# Minibinder design against a Helcococcus sigma factor

The target is a sigma-70 family RNA polymerase sigma factor from Helcococcus.

Target sequence: MVNVKEVKNYFRNYNKNLDYIEMYRNDLKESDVKYLENNKESEILKNAQTEIIIRDLLYYRLNDKEKNLIDMRYKYEMDVEEISNELYCSHSTYYRKMRQIYRKLSQELAKIKEIIK

Starting binder: MDEKEEKLKEILEEYKNANSEDKKFKALSEAIQLFNEFLEEGDIDSISDETKELFKYLLFEYVKIVVKRRRRR

All structures and effects of edits described here are computed predictions, not measurements.

## Leu59 to Tyr

The starting binder is the first template. Its Leu59, in helix 3, rests against target Ile53. With Tyr here, the variant underperforms in silico. The ring keeps that contact and reaches target Ile116, but binder Ile32 loses target Leu57. A larger, partly polar side chain may fit this hydrophobic patch poorly.

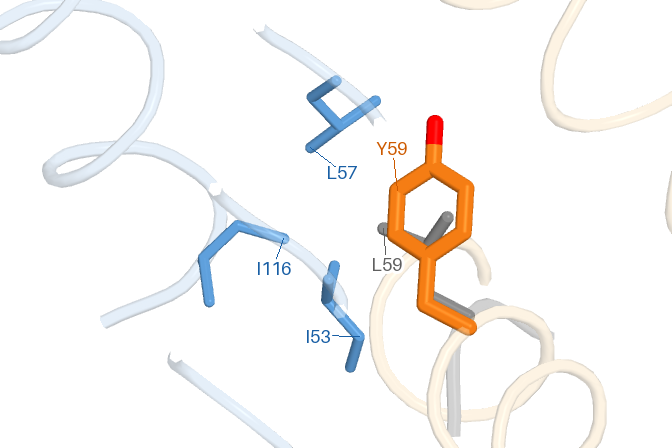
Leu59 to Tyr, with the old side chain gray, the new one orange, and target Ile53, Leu57 and Ile116 blue. The close-ups each come from a single predicted structure, whose polar contacts are dashed; the discussion ignores those that don't recur across predictions.

## Arg71 to Ala

Binder Arg71, near the end of helix 3, hydrogen-bonds to target Asn26. Trimming it to Ala leaves predicted affinity about level. Ala touches target Glu22 and gives up the hydrogen bond, which apparently contributes little.

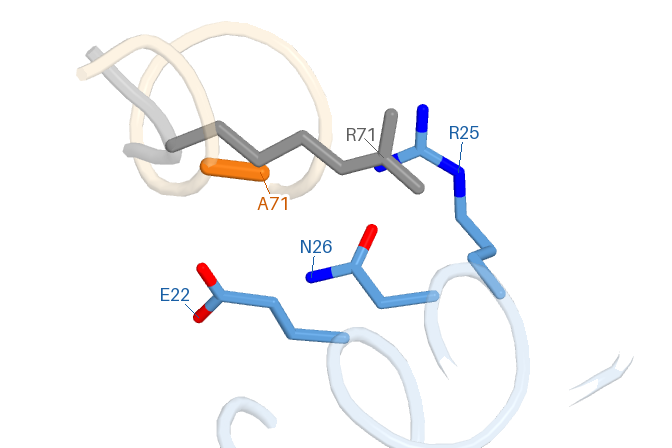
Arg71 to Ala, beside target Glu22, Arg25 and Asn26.

## Lys56 to Phe

In helix 3, binder Lys56 lies against target Ile116 and hydrogen-bonds to the backbone of target Lys117. The predicted effect of Phe is negative. The ring contacts target Ile115 and Ile116 but cannot form that bond. Despite its hydrophobic neighbors, this site may prefer a flexible, charged residue.

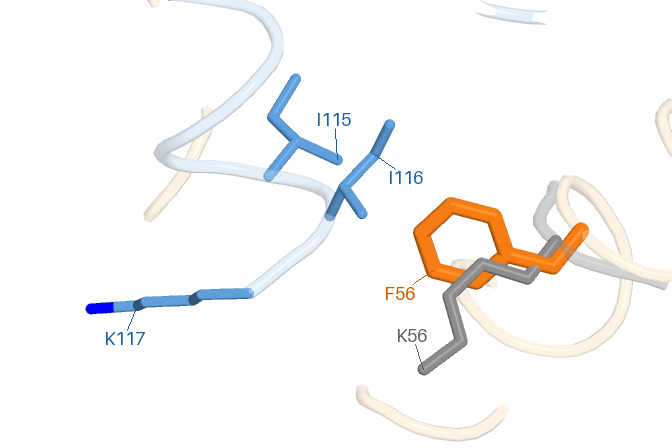
Lys56 to Phe, with target Ile115, Ile116 and Lys117.

## Arg71 to Glu

This edit reverses the charge of binder Arg71, the partner of target Asn26. The variant performs much like the template in silico. Glu sits against target Glu22, bringing like charges together at no evident cost, perhaps because a helix end can adjust.

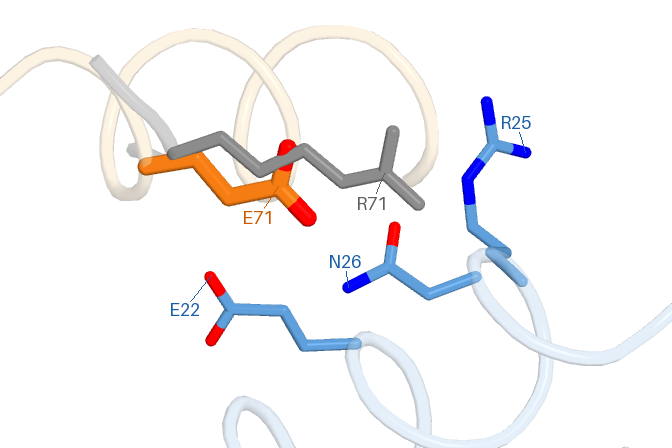
Arg71 to Glu, near target Glu22, Arg25 and Asn26.

## Phe60 to Leu

Binder Phe60, in helix 3, touches target Gln49 and Ile53. Substituting Leu produces no clear predicted change. Leu retains only Gln49, so the ring seems dispensable, possibly because binder Leu59 and Val63 still cover target Ile53.

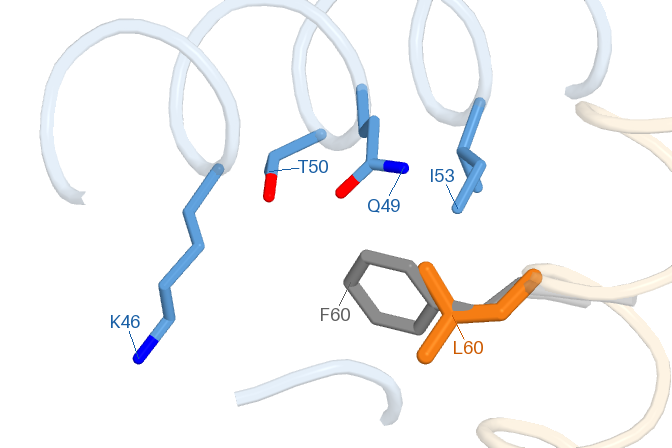
Phe60 to Leu, with target Lys46, Gln49, Thr50 and Ile53.

## Val66 to Lys

Binder Val66, in helix 3, only grazes target Tyr14 and Leu18. With Lys in its place, predicted affinity rises, and this variant becomes the template. Lys lies along target Tyr14, hydrogen-bonds to it and forms a salt bridge with target Asp56. Its length and charge probably engage polar groups that Val cannot use.

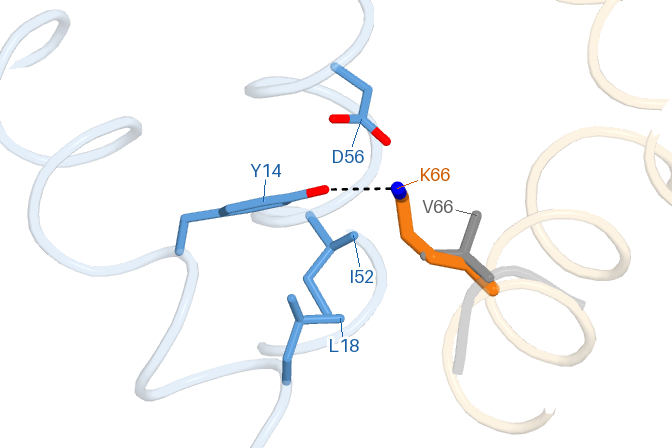
Val66 to Lys, among target Tyr14, Leu18, Ile52 and Asp56.

## Asn36 to Leu

In helix 2, binder Asn36 touches and hydrogen-bonds to target Arg61. The Leu variant is expected to bind about as well as the template. Leu contacts target Leu57, Tyr60 and Arg61, so broader nonpolar contact may offset the lost hydrogen bond.

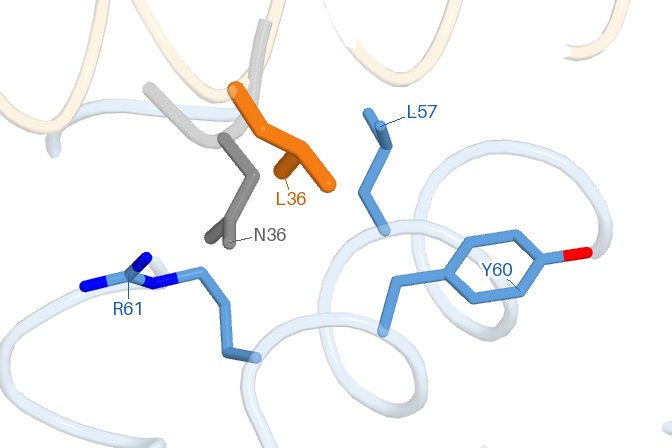
Asn36 to Leu, beside target Leu57, Tyr60 and Arg61.

## Ile44 to Val

Binder Ile44, in the loop between helices 2 and 3, touches target Ile115. Shortening it to Val is about neutral in silico. Val meets target Lys111 as well as Ile115, suggesting that a smaller branched side chain suffices.

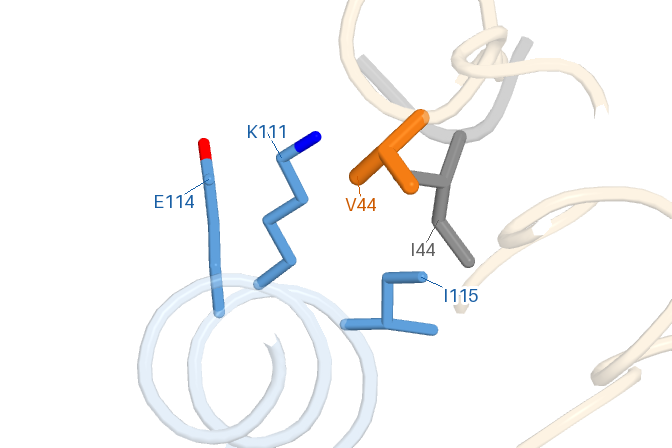
Ile44 to Val, with target Lys111, Glu114 and Ile115.

## Glu40 to Asp

Binder Glu40, in helix 2, forms a salt bridge with target Arg61. Changing it to Asp brings a predicted gain, and the edit joins the template. The bridge persists, while Arg61 gains a backbone hydrogen bond with binder Asn36 and contact with binder Leu39. The shorter acid may draw Arg61 closer to helix 2.

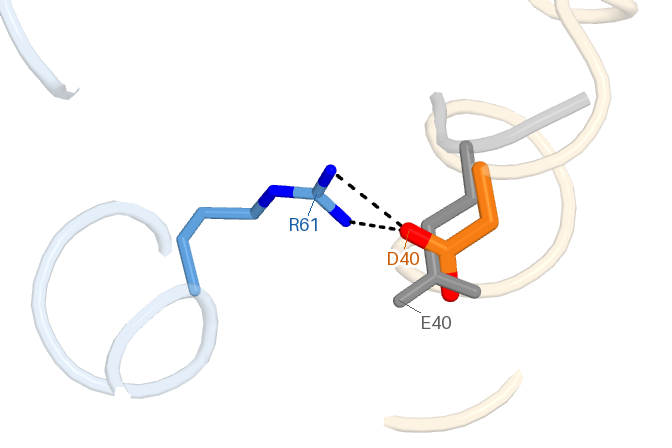
Glu40 to Asp, next to target Arg61.

## Lys56 to Tyr

In the current template, binder Lys56 touches target Ile115 and Ile116. The Tyr variant is expected to be a weaker binder. Tyr keeps both contacts and hydrogen-bonds to the Ile115 backbone, so local contacts do not explain the result. Farther away, binder Asn36 loses a hydrogen bond to target Arg61.

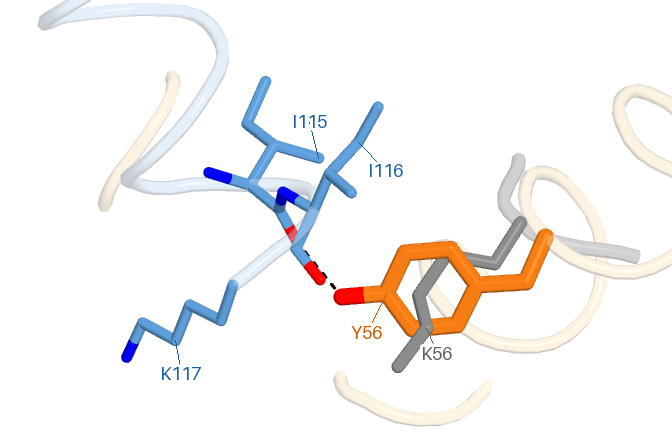
Lys56 to Tyr, alongside target Ile115, Ile116 and Lys117.

## Asp40 to Trp

Trp replaces binder Asp40, the salt-bridge partner of target Arg61. Predicted affinity falls. The ring leans on Arg61, but the bridge disappears, as does binder Asn36's hydrogen bonding to that arginine. Binder Phe35 also loses target Ile112. Removing the charge and adding bulk probably disrupt this polar network.

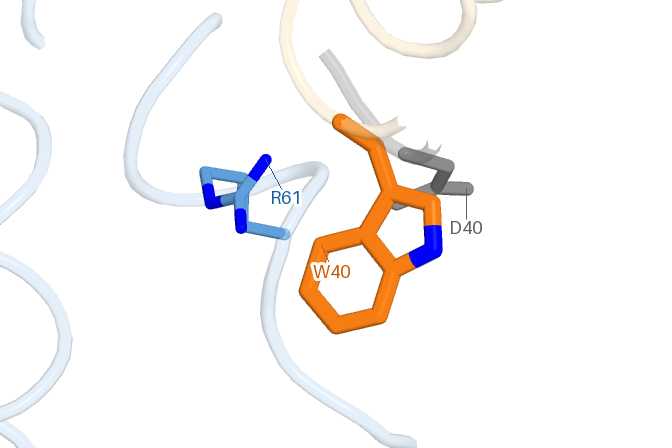
Asp40 to Trp, with target Arg61.

## Arg70 to Lys

Binder Arg70, in helix 3, rests on target Leu18 and forms salt bridges with target Asp19 and Glu22. Exchanging it for Lys gives a predicted loss. Of those contacts, only the Asp19 bridge survives. Arginine's broad guanidinium group seems better suited to spanning both acids.

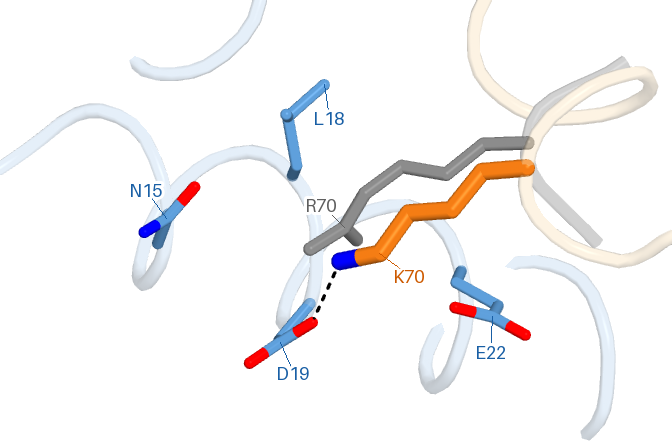
Arg70 to Lys, near target Asn15, Leu18, Asp19 and Glu22.

## Lys66 to Phe

Binder Lys66 hydrogen-bonds to target Tyr14 and pairs with target Asp56. With Phe here, the variant underperforms by a wide margin in silico. The ring trades both interactions for contact with target Leu18, and binder Tyr62 loses its hydrogen bond to Asp56. Depriving that acid of polar partners is the likely cost.

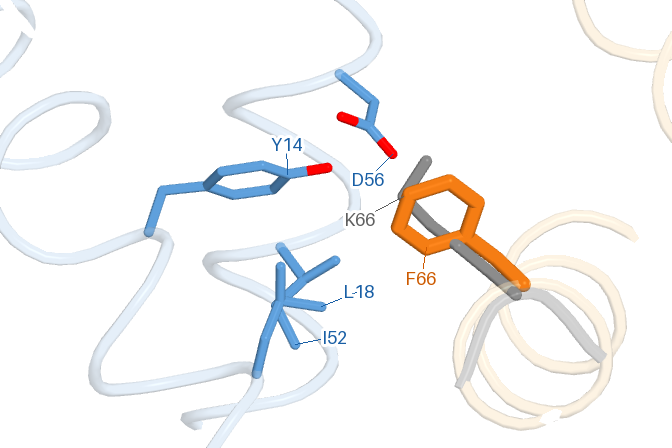
Lys66 to Phe, among target Tyr14, Leu18, Ile52 and Asp56.

## Arg71 to Lys

Binder Arg71 now touches target Glu22 and Asn26, hydrogen-bonding to the latter. With Lys, predicted affinity holds roughly steady. Lys preserves the Glu22 contact and the hydrogen bond, consistent with a tolerant position.

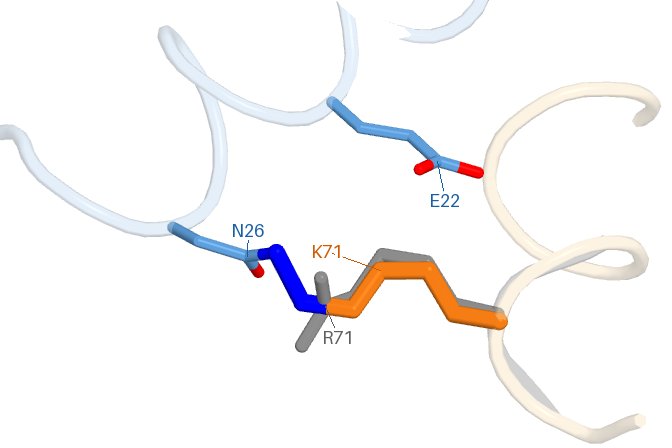
Arg71 to Lys, beside target Glu22 and Asn26.

## Arg71 to Glu, with Asp40 and Lys66 present

Glu again replaces binder Arg71, which in this template contacts target Glu22 and Asn26. The predicted effect is negligible. Glu stays against Glu22 and forms a salt bridge with target Arg25. Having both charges nearby may help this site accept either.

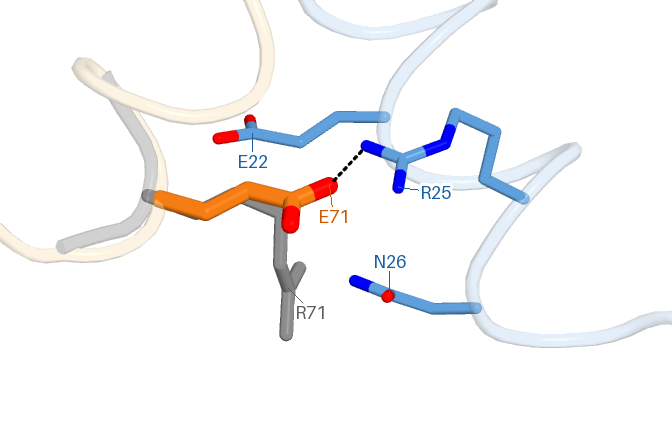
Arg71 to Glu, with target Glu22, Arg25 and Asn26.

## Asn36 to Ser

Binder Asn36 engages target Arg61 through hydrogen bonds, including a backbone bond. Editing it to Ser yields a large predicted gain and a new template. Ser keeps that bonding and adds contact with target Tyr60. Binder Gln33 also reaches Tyr60, and binder Ile32 regains target Leu57. A small polar residue may let helix 2 settle closer while holding Arg61, whereas Leu, on an earlier template, adds contact at the expense of hydrogen bonding.

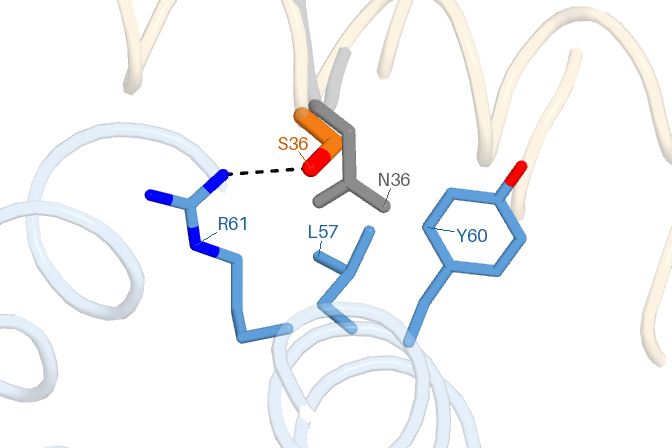
Asn36 to Ser, near target Leu57, Tyr60 and Arg61.

## Lys56 to Leu

Binder Lys56 touches only target Ile116 in this template. Replacing it with Leu lowers predicted affinity. Leu keeps that contact and others appear elsewhere, but binder Asp45 loses a salt bridge with target Lys111. Phe, Tyr and Leu all remove a positive charge near the target's C-terminus, a possible common cause that the contacts do not establish.

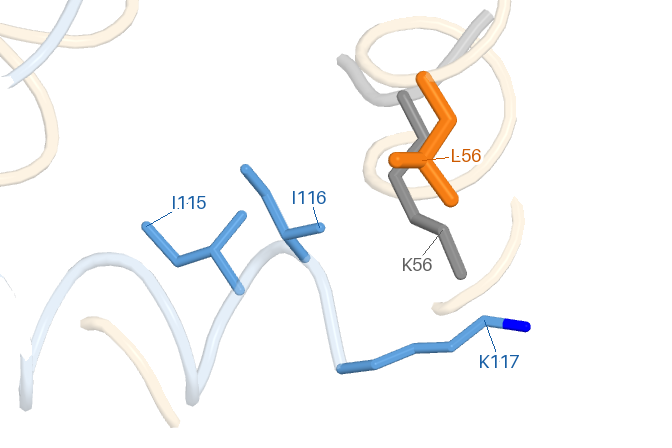
Lys56 to Leu, beside target Ile115, Ile116 and Lys117.

## Val66 to Lys, Glu40 to Asp and Asn36 to Ser together

The best design carries these three edits. Its interface is confidently predicted, and it is expected to be a much stronger binder than the starting design.

Final binder: MDEKEEKLKEILEEYKNANSEDKKFKALSEAIQLFSEFLDEGDIDSISDETKELFKYLLFEYVKIKVKRRRRR

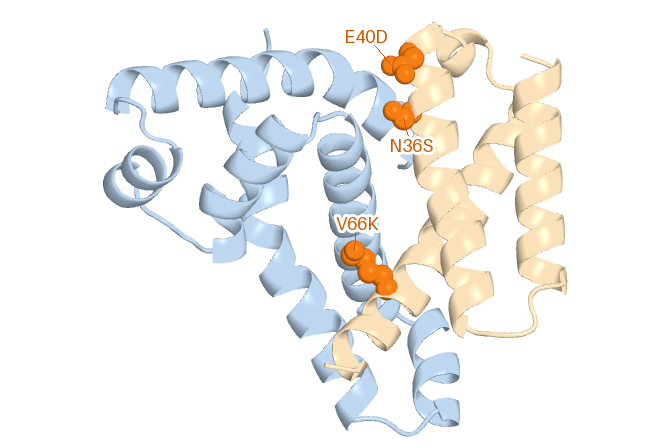
The final complex, with the target pale blue, the binder pale orange, and the side chains of binder Ser36, Asp40 and Lys66 as orange spheres.

## What this target wants from a binder

The predictions favor a hydrophobic center bordered by closely fitted polar contacts. Binder Ile32, Phe35, Leu39, Leu59 and Val63 cover a patch that includes target Ile53, Leu57, Ile112 and Ile115. Of these binder positions, only 59 is tested, and Leu is preferred to Tyr.

On binder helix 2, the favored residues are a small hydrogen-bonding Ser at 36 and a short acid at 40, both engaging target Arg61. On helix 3, they are Lys at 66, serving target Tyr14 and Asp56, and Arg at 70, spanning target Asp19 and Glu22. Shape appears to matter alongside charge, since even charge-preserving edits at 40 and 70 shift predicted affinity.

The predictions argue against aromatic residues at binder positions 40 and 66, and against hydrophobic or aromatic replacements for Lys56. Binder position 71 accepts Ala, Glu or Lys, 44 accepts Val and 60 accepts Leu, all without a predicted gain.